User: What chemical problem does this site pose for a binder? The binder is a nanobody, and the target is a cupin domain-containing protein from the Terrabacteria group, possibly just one domain of it.

Target sequence: MEIEREGQPATLGTGHAAVRFSNPTTGGDVMPTIRAEFHRLRAGAVSEPRREVGSSVWQVFAGSGSVSISGIKHLLDRGDLFVVPSWAEYQLTSGDGLDLFRFSDAPIFEALGLYRIEVGR

Starting nanobody: EVQLVESGGGLVQAGESLRLSCAASGSTSGILYWGWYRQPPGKQREGVAAITWLGTIAYAESVKGRFAISKANAKNTVYLQMNSLRPEDTAVYYCKVHHGYKDYWGQGTQVTVSS

Predicted starting complex, target first:
């Protein structure tokens, strides 16, 4: 069962979109300590390379592709779990489409004023 | 309810080290992160370091490479090792935890670094 409140979708590169789930009571992240997102990459899409303060756990909901983490490529299939450590550069590549859930501790670092992100190359 | 006690502050010379401790008591299971903040004289409180439920550690840019946060789970205690201290590090240092949608703060410990 999906959470009923969604944040606005954002385009994160060609063919890569994401939605942040929100807490219906506060309008913020689902928890003050947890960010939850859904990501969709269209067939053949490659996400922008990113690194950010905070770690994230990802689960492949549907489709296939790969993730590069700190320059090492990992093949992805439905149900796979992977972790992107804090400040590790990552990039997603879709095969015939790739849908993922993402959970991170970013809200903690935002509240502390310690959050940073780098996008692109 | 969580109670926090900081200790380990004091007066030191520039270039010296201190180790702060923050001991938690009360209902401590389910603490989702431990943070260190500081409030320099006449300035706003600012984040220094944190360790989270995912084990992620991050530091303010001004302290990277000099400060190290660590946690002793069996003691419900977090530490801040502060090396190569500078006069700019002078502040009241506060420990903070987040538990059950609430923030809990310690009373603070003074760190004074003389030149």
């Amino acid at each position: 069962m999906e959470i009923e409140r969604e944040g606005q979708p954002a385009t994160l590169g060609t063919g890569h979109a994401a939605v942040r789930f929100s807490n219906p009571t506060t309008g913020g992240d689902v928890m003050p300590t947890i960010r939850a997102e859904f990501h969709r990459l269209r067939a053949g899409a490659v996400s922008e390379p990113r690194r950010e303060v905070g770690s994230s756990v990802w689960q492949v909901f549907a489709g296939s592709g790969s993730v590069s983490i700190s320059g090492i490529k990992h093949l992805l299939d439905r149900g796979d779990l992977f972790v992107v450590p804090s400040w590790a550069e990552y990039q997603l590549t879709s095969g015939d489409g790739l849908d993922l859930f993402r959970f991170s501790d970013a809200p903690i670092f935002e509240a502390l004023g310690l959050y940073r992100i780098e996008v692109g190359r | 309810e969580v109670q926090l006690v900081e200790s380990g502050g004091g007066l030191v010379q520039a270039g010296e080290s201190l180790r702060l401790s923050c001991a938690a008591s009360g209902s401590t299971s389910g603490i989702l992160y431990w943070g260190w903040y500081r409030q320099p004289p006449g300035k706003q409180r600012e984040g220094v370091a944190a360790i989270t439920w995912l084990g992620t550690i991050a530091y303010a840019e001004s302290v990277k490479g000099r400060f190290a946060i660590s946690k002793a789970n069996a003691k419900n205690t977090v530490y801040l090792q502060m090396n190569s201290l500078r006069p700019e590090d002078t502040a009241v240092y506060y420990c903070k935890v987040h538990h059950g949608y609430k923030d809990y703060w310690g009373q603070g410990t003074q760190v004074t670094v003389s030149s």

Advisor: It has to cover greasy side chains while satisfying the polar groups beside them. On the target, helical Ile108, Phe109 and Leu112 form a hydrophobic patch, neighbouring loops offer Ser55 and the charged Asp105, and another loop presents Met31, Pro32 and Thr33. Numbering is sequential along each chain, not an antibody scheme. All structures and binding changes here are computed, not measured.

User: Take tyrosine 33 to phenylalanine in CDR1, tryptophan 53 to isoleucine in CDR2 and tyrosine 101 to glycine in CDR3. Tyr33 touches target Thr33 and Ile108, and Tyr101 touches target Met31. Trp53 hydrogen-bonds to the target's Thr33 backbone and lies against Ile34 and Asp105. Does this variant outperform the starting design?

Advisor: No, it is predicted to underperform badly, with no reliable docking. Isoleucine cannot make tryptophan's hydrogen bond, but three simultaneous mutations leave the cause open. The start remains the baseline.

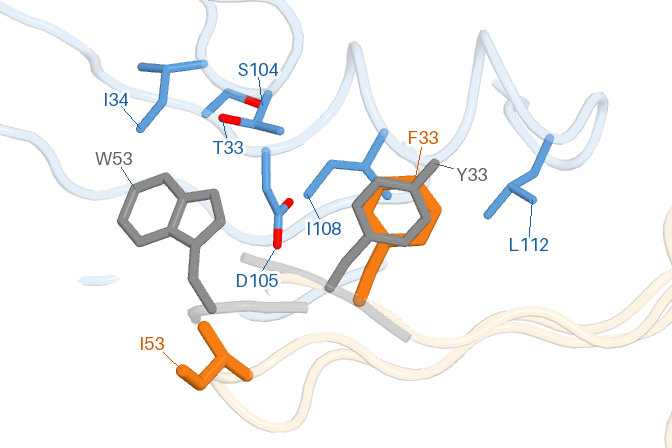
Tyrosine 33 to phenylalanine and tryptophan 53 to isoleucine near target Thr33, Ile34 and Ile108, with old side chains gray, new ones orange and target residues blue. The close-ups each come from a single predicted structure, whose polar contacts are dashed; some don't hold up in repeat predictions, and the text doesn't count them.

User: Next, in CDR2, are tryptophan 53 to valine, threonine 56 to aspartate and tyrosine 59 to tryptophan. Thr56 hydrogen-bonds to target Ser55 and Asp105 and touches Gly54 and Phe109, while Tyr59 grazes target Leu114. Which way does binding move?

Advisor: Sharply downward in the prediction, and the placement is uncertain. The new aspartate might repel target Asp105, and valine lacks Trp53's hydrogen bond donor.

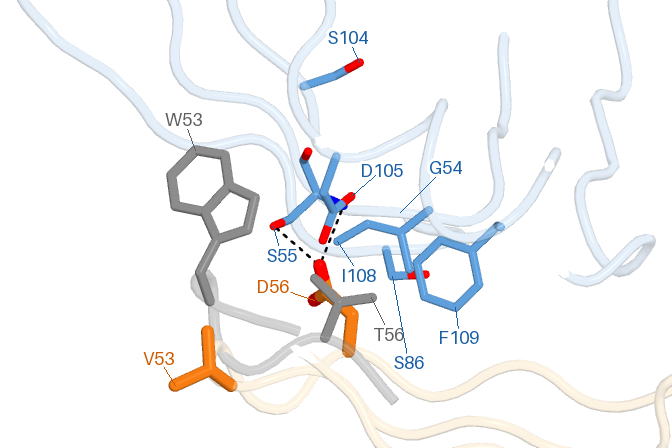
Threonine 56 to aspartate and tryptophan 53 to valine near target Ser55, Asp105 and Phe109.

User: Are leucine 54 to phenylalanine and tyrosine 101 to tryptophan predicted to strengthen or weaken binding? Leu54, in CDR2, rests on target Ser55 and Asp105, and Tyr101 on target Met31.

Advisor: Neither; predicted binding stays about the same, so the baseline stands. Phe54 also reaches target Ser56 and Val57, Trp101 adds target Pro32, and binder Tyr33 picks up target Leu112. Larger rings seem to fit without adding any benefit.

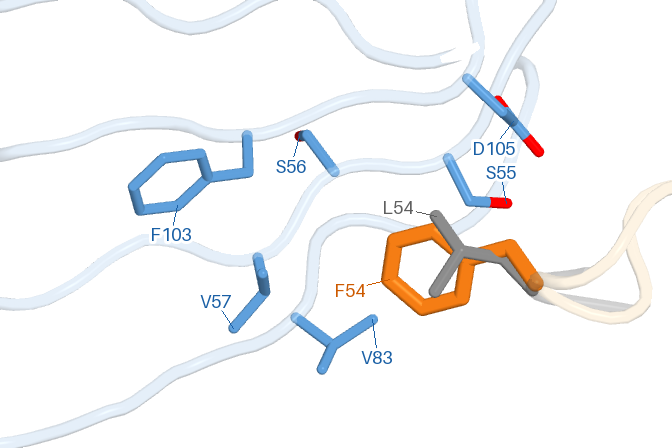
Leucine 54 to phenylalanine near target Ser55, Ser56, Val57 and Asp105.

User: Would tyrosine 33 to phenylalanine, tryptophan 53 to isoleucine and leucine 54 to isoleucine be a step backward? Together the old residues cover target Thr33, Ile34, Ser55, Asp105 and Ile108.

Advisor: Yes, predicted binding worsens greatly, and no convincing complex emerges. Tyr101 is intact this time, so suspicion falls on the pair shared with the first variant, though Ile54 may contribute.

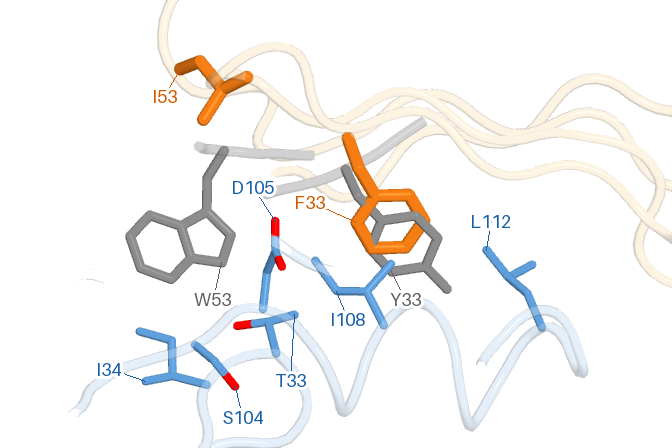
Tyrosine 33 to phenylalanine and tryptophan 53 to isoleucine near target Thr33, Asp105 and Ile108.

User: Is tyrosine 33 to aspartate alone better, worse or the same? The ring lies against target Thr33 and Ile108.

Advisor: Far better in the prediction, and it becomes the baseline. Asp33 keeps the contact with target Ile108 but loses Thr33. Perhaps a smaller side chain fits more comfortably, though the contacts do not explain the gain.

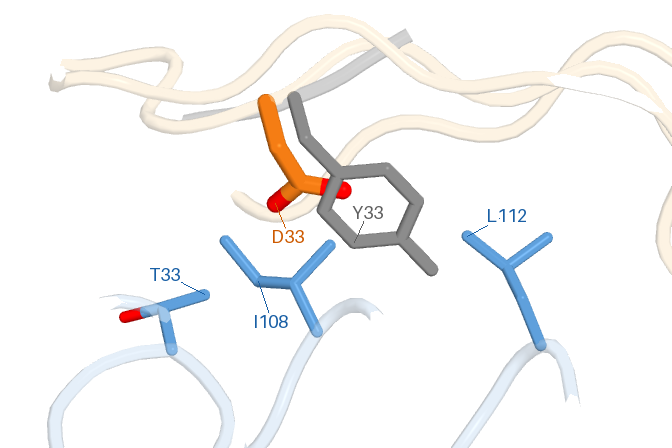
Tyrosine 33 to aspartate near target Thr33, Ile108 and Leu112.

User: What do threonine 52 to aspartate and leucine 54 to isoleucine do to binding? Thr52, in CDR2, hydrogen-bonds to target Asp105 and touches Ile108 and Phe109; Leu54 meets target Ser55 and Asp105.

Advisor: They weaken predicted binding greatly, leaving no dependable pose. Replacing a hydroxyl partner of target Asp105 with another negative charge is a plausible cause, but Ile54 is not cleared.

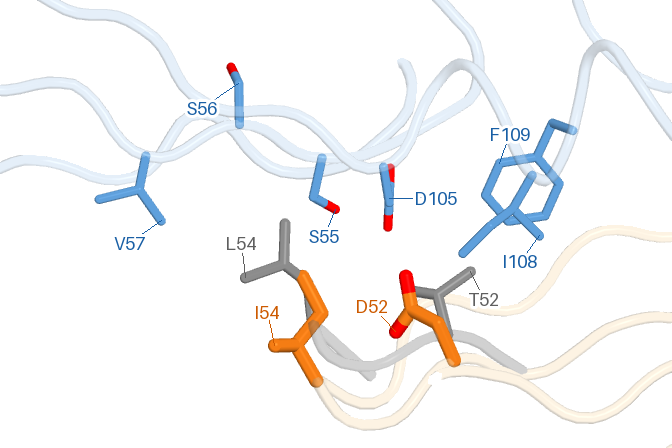
Leucine 54 to isoleucine and threonine 52 to aspartate, overlaid on the earlier pose near target Ser55, Asp105 and Phe109.

User: Does leucine 54 to lysine, at that same contact with target Ser55 and Asp105, outperform the baseline?

Advisor: No, it is predicted to underperform severely, and its docking is unresolved. A nearby aspartate does not guarantee a useful salt bridge. Since phenylalanine is tolerated in an earlier variant, this spot probably prefers nonpolar bulk.

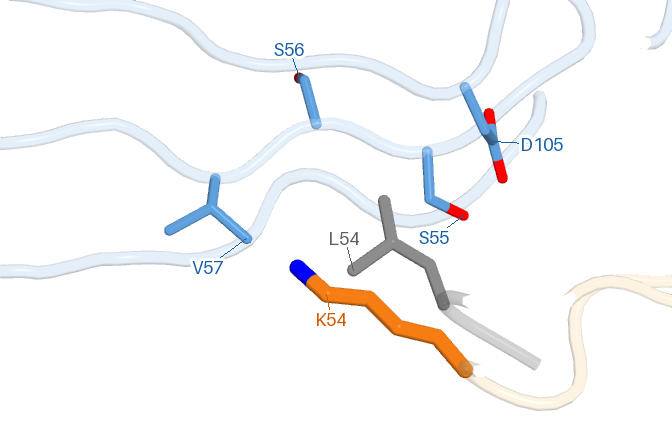
Leucine 54 to lysine, overlaid on the earlier pose near target Ser55 and Asp105.

User: For aspartate 33 to proline, where the aspartate touches target Ile108, what is the direction of any change?

Advisor: Downward: predicted binding deteriorates. Pro33 still meets target Ile108 and binder Ala50 gains target Phe109, but binder Leu32 loses target Thr33. Proline's rigid ring may reshape CDR1, so smallness alone seems insufficient.

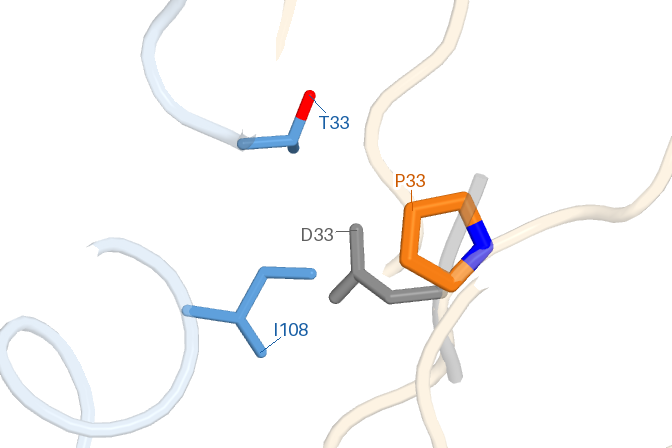
Aspartate 33 to proline near target Thr33 and Ile108.

User: Are alanine 50 to isoleucine and tyrosine 101 to arginine predicted to strengthen or weaken binding? Ala50, in CDR2, only brushes target Ile108, Phe109 and Leu112; Tyr101 sits on target Met31.

Advisor: Predicted to weaken it greatly, with no trustworthy pose. Isoleucine may crowd the target helix, or arginine may suit the methionine poorly.

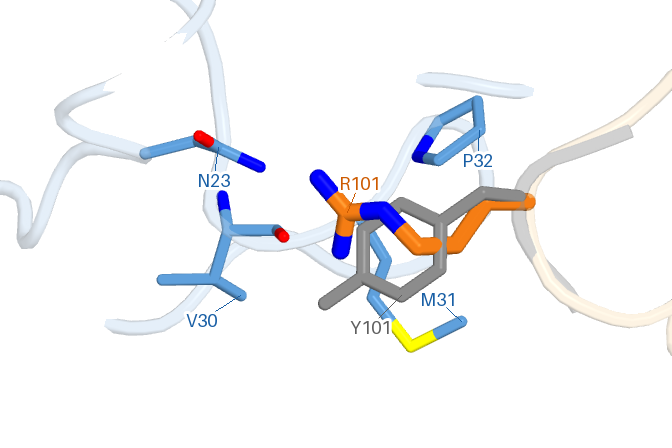
Tyrosine 101 to arginine, overlaid on the earlier pose near target Val30, Met31 and Pro32.

User: Would tryptophan 53 to isoleucine, histidine 98 to tyrosine and tyrosine 101 to glycine be a step backward? His98, in CDR3, touches target Pro32 and Thr33, while Trp53 bonds to the target's Thr33 backbone and Tyr101 covers Met31.

Advisor: Yes, predicted binding worsens drastically, and the nanobody finds no clear placement. Losing Trp53 is a recurring suspect, although this variant alone cannot separate it from the CDR3 mutations.

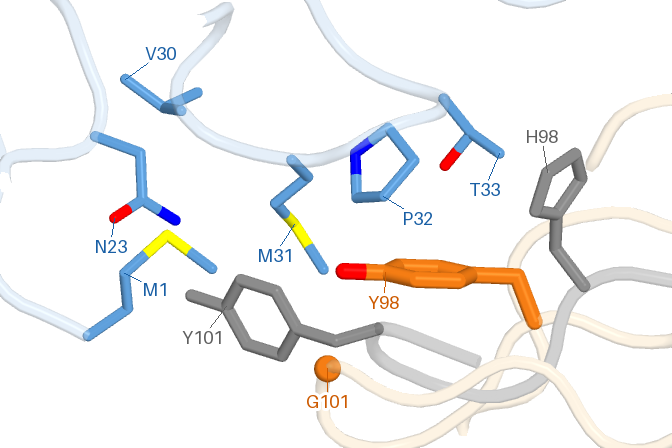
Histidine 98 to tyrosine and tyrosine 101 to glycine near target Met31, Pro32 and Thr33.

User: Is the variant with just histidine 98 to tyrosine and tyrosine 101 to glycine, facing target Met31 through Thr33, better, worse or the same?

Advisor: Better, by prediction, and both mutations join Asp33 in the baseline. Tyr98 spans target Met31, Pro32 and Thr33, perhaps compensating for Gly101, which makes no lasting contact. Binder Leu32 loses target Thr33. The previous variant differs only by Ile53, which pins its collapse on replacing the tryptophan.

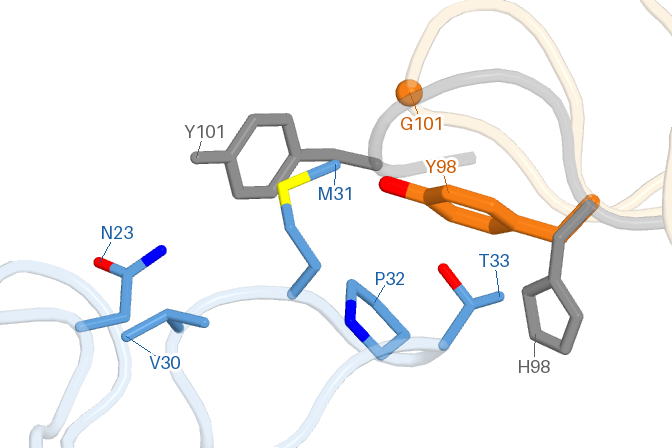
Histidine 98 to tyrosine and tyrosine 101 to glycine near target Met31, Pro32 and Thr33.

User: What do histidine 99 to arginine and glycine 101 to tyrosine do to binding? Neither CDR3 residue consistently touches the target.

Advisor: They weaken predicted binding greatly. Tyr101 regains target Met31 and binder Leu32 regains target Thr33, while Arg99 finds no stable partner. The contacts offer no explanation for the drop.

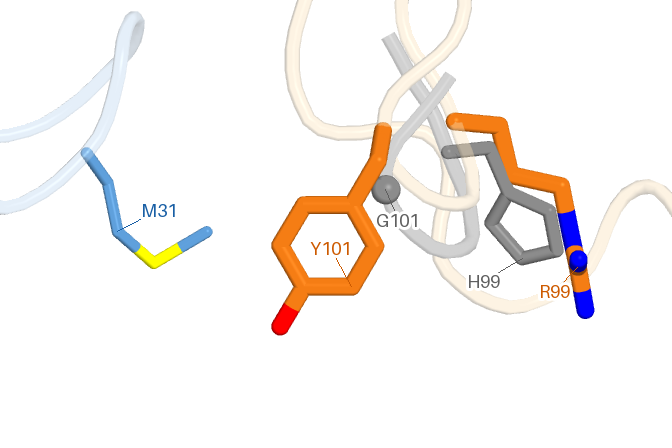
Glycine 101 to tyrosine and histidine 99 to arginine near target Met31.

User: Does histidine 99 to arginine with glycine 101 to tyrosine and lysine 102 to arginine outperform the baseline? Lys102, also in CDR3, likewise has no regular target contact.

Advisor: No, it is predicted to underperform by a wide margin. Tyr101 takes over target Met31 from Tyr98, and neither arginine engages the target. Arg99 might disturb the loop's shape or charge balance, but it is not tested alone.

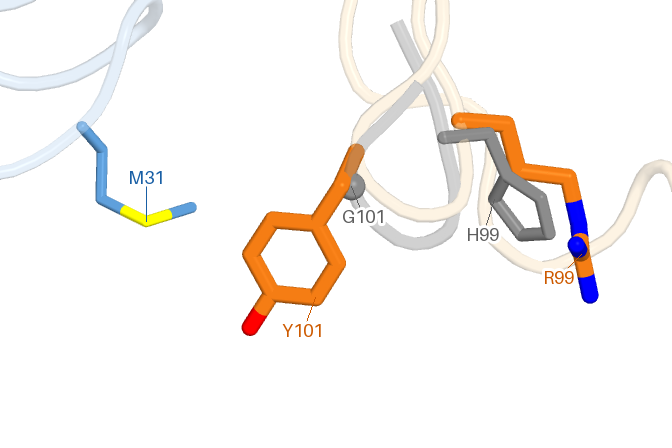
Glycine 101 to tyrosine and histidine 99 to arginine near target Met31.

User: Which direction does binding take with aspartate 33 to glutamate and tyrosine 98 to arginine? Asp33 touches target Ile108, and Tyr98 covers target Met31 through Thr33.

Advisor: Steeply downward in the prediction. Glu33 keeps target Ile108 and binder Leu32 regains target Thr33, while Arg98 holds target Pro32 and Thr33 but loses Met31. Arginine may replace the ring poorly, or glutamate may be too long.

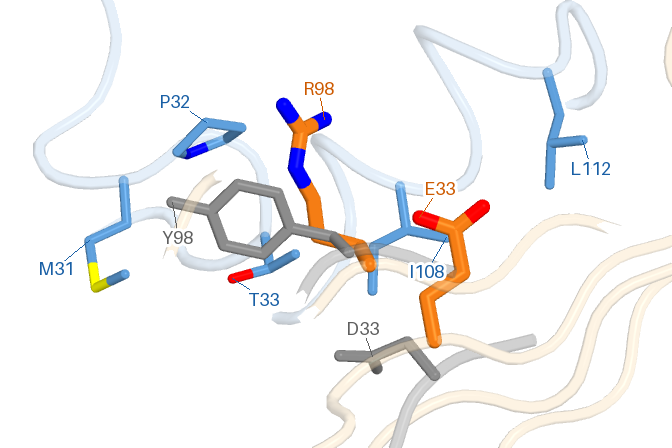
Tyrosine 98 to arginine and aspartate 33 to glutamate near target Met31, Pro32 and Ile108.

User: Are aspartate 33 to asparagine, tryptophan 53 to histidine and alanine 58 to tyrosine predicted to strengthen or weaken binding? Asp33 meets target Ile108, and Ala58, in CDR2, meets target Phe109. Trp53 bonds to the target's Thr33 backbone and touches Ile34, Ser104 and Asp105.

Advisor: Predicted to weaken it greatly, with no credible docking. Histidine may be too small to stand in for tryptophan, and Tyr58 could crowd target Phe109. Asparagine's share is unknown.

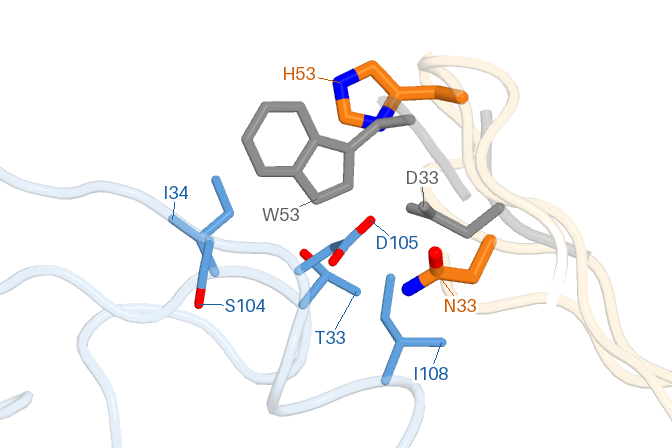
Tryptophan 53 to histidine and aspartate 33 to asparagine, overlaid on the earlier pose near target Thr33, Asp105 and Ile108.

User: Would glycine 101 to tyrosine, lysine 102 to arginine and aspartate 103 to serine be a step backward? None of these CDR3 residues holds on to the target.

Advisor: No, a predicted step forward, and all three enter the baseline. Tyr101 takes target Met31 from Tyr98, while Arg102 and Ser103 stay clear of the interface, so any effect of theirs is probably indirect. The earlier variant with Tyr101 and Arg102 has the same Met31 contact, so keeping His99, gaining Ser103, or both must account for the difference.

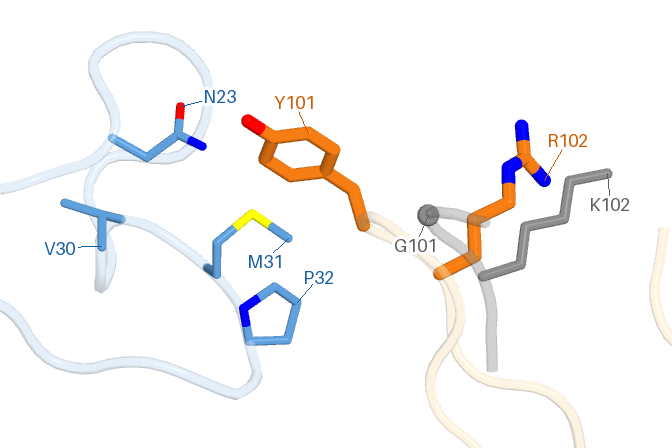
Glycine 101 to tyrosine and lysine 102 to arginine near target Val30, Met31 and Pro32.

User: Is tryptophan 53 to threonine with tyrosine 98 to isoleucine and tyrosine 101 to tryptophan better, worse or the same? Trp53 engages target Thr33, Ile34 and Asp105, Tyr98 target Pro32 and Thr33, and Tyr101 target Met31.

Advisor: Far worse in the prediction. Thr53 loses its hold and Ile98 keeps only target Thr33. Binder Leu54 leaves target Ser55, and framework Gly47 loses a backbone hydrogen bond to target Leu112. Trp101 spreads over target Met1, Val30, Met31 and Pro32, and binder Ala50 gains target Phe109, but these apparently cannot offset the losses.

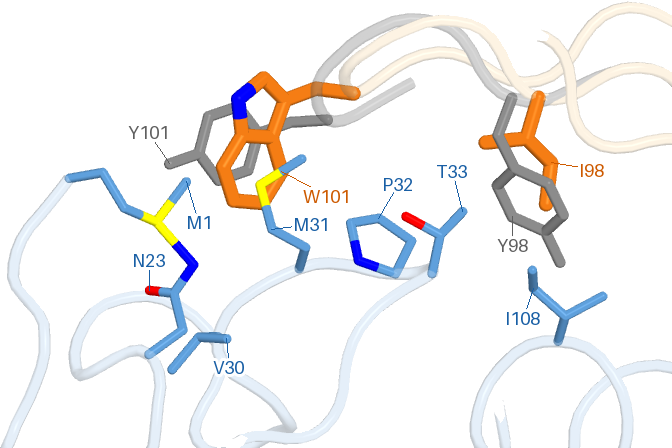
Tyrosine 101 to tryptophan and tyrosine 98 to isoleucine near target Met31, Pro32 and Thr33.

User: What does threonine 56 to valine do to binding? The threonine hydrogen-bonds to target Ser55 and Asp105 and touches Gly54 and Phe109.

Advisor: It weakens predicted binding. Val56 touches target Gly54, Ser55, Ser86 and Phe109, and binder Leu54 gains target Ser104, but the hydrogen bonds are gone. Valine has nearly threonine's shape, so the missing hydroxyl is the likely reason.

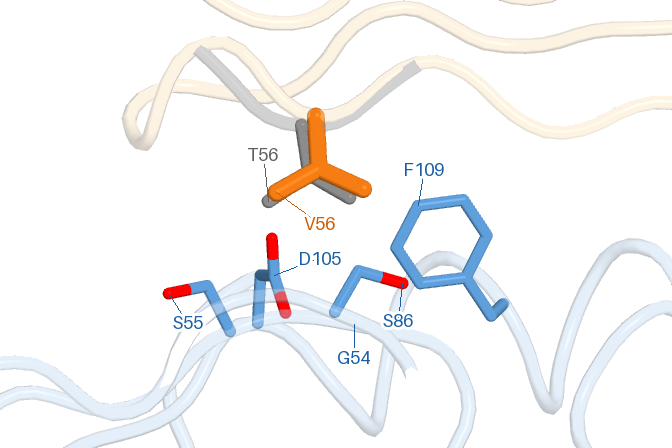
Threonine 56 to valine near target Ser55, Asp105 and Phe109.

User: Does threonine 52 to serine with tryptophan 53 to aspartate outperform the baseline? Both residues touch target Asp105; Thr52 bonds to it and meets Ile108 and Phe109, while Trp53 bonds to the target's Thr33 backbone.

Advisor: No, it is predicted to underperform heavily, without a settled pose. Serine keeps the hydroxyl but drops a methyl, while Asp53 removes the ring and may repel target Asp105.

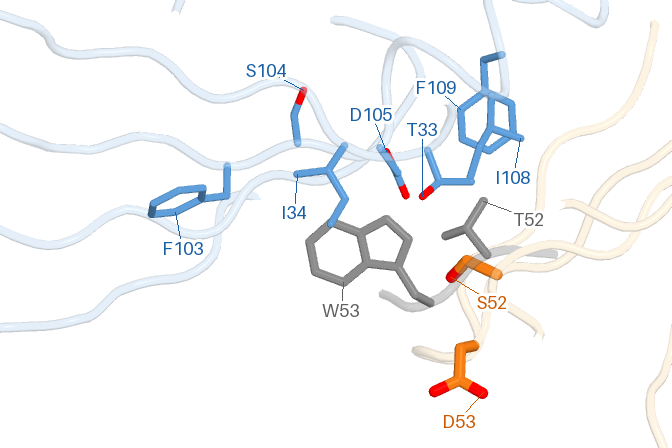
Tryptophan 53 to aspartate and threonine 52 to serine, overlaid on the earlier pose near target Thr33, Asp105 and Phe109.

User: Which design comes out best overall?

Advisor: The one carrying tyrosine 33 to aspartate, histidine 98 to tyrosine, lysine 102 to arginine and aspartate 103 to serine, with Tyr101 restored. It is predicted to bind far better than the start, with a confidently modelled interface.

Final nanobody: EVQLVESGGGLVQAGESLRLSCAASGSTSGILDWGWYRQPPGKQREGVAAITWLGTIAYAESVKGRFAISKANAKNTVYLQMNSLRPEDTAVYYCKVYHGYRSYWGQGTQVTVSS

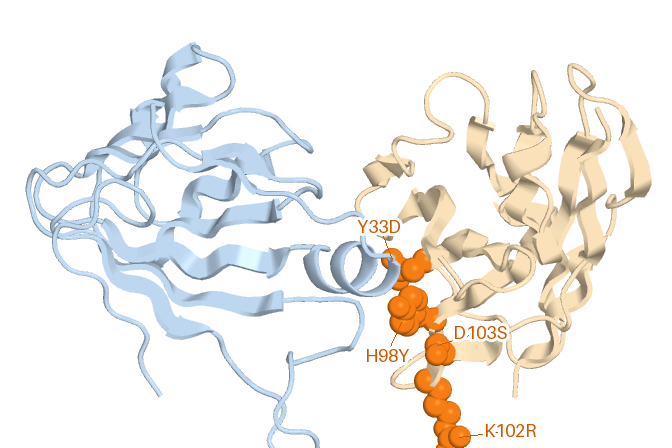
The whole final complex, target pale blue and binder pale orange, with side chains that differ from the start as orange spheres.

User: What does this target want from a binder?

Advisor: The predictions favor a CDR2 built around target Asp105: hydroxyl partners at binder Thr52 and Thr56, a nonpolar residue such as leucine at 54, and Trp53 bonding to the target's Thr33 backbone. Against the target helix, they favor aspartate over tyrosine or proline at binder position 33, where the final design touches target Thr33 and Ile108. Binder Ala58 meets target Phe109, and framework Tyr37 and Gly47 hold target Leu112. In CDR3, tyrosines at 98 and 101 suit target Met31 through Thr33, though the second appears dispensable in some settings.

The predictions disfavor replacing Trp53, removing the hydroxyl at 56 or putting lysine at 54. Less certainly, since these come with other mutations, they warn against acids beside target Asp105, bulk at binder positions 50 and 58, and arginine at 98, 99 or 101. Extra contacts alone do not reliably improve predicted binding.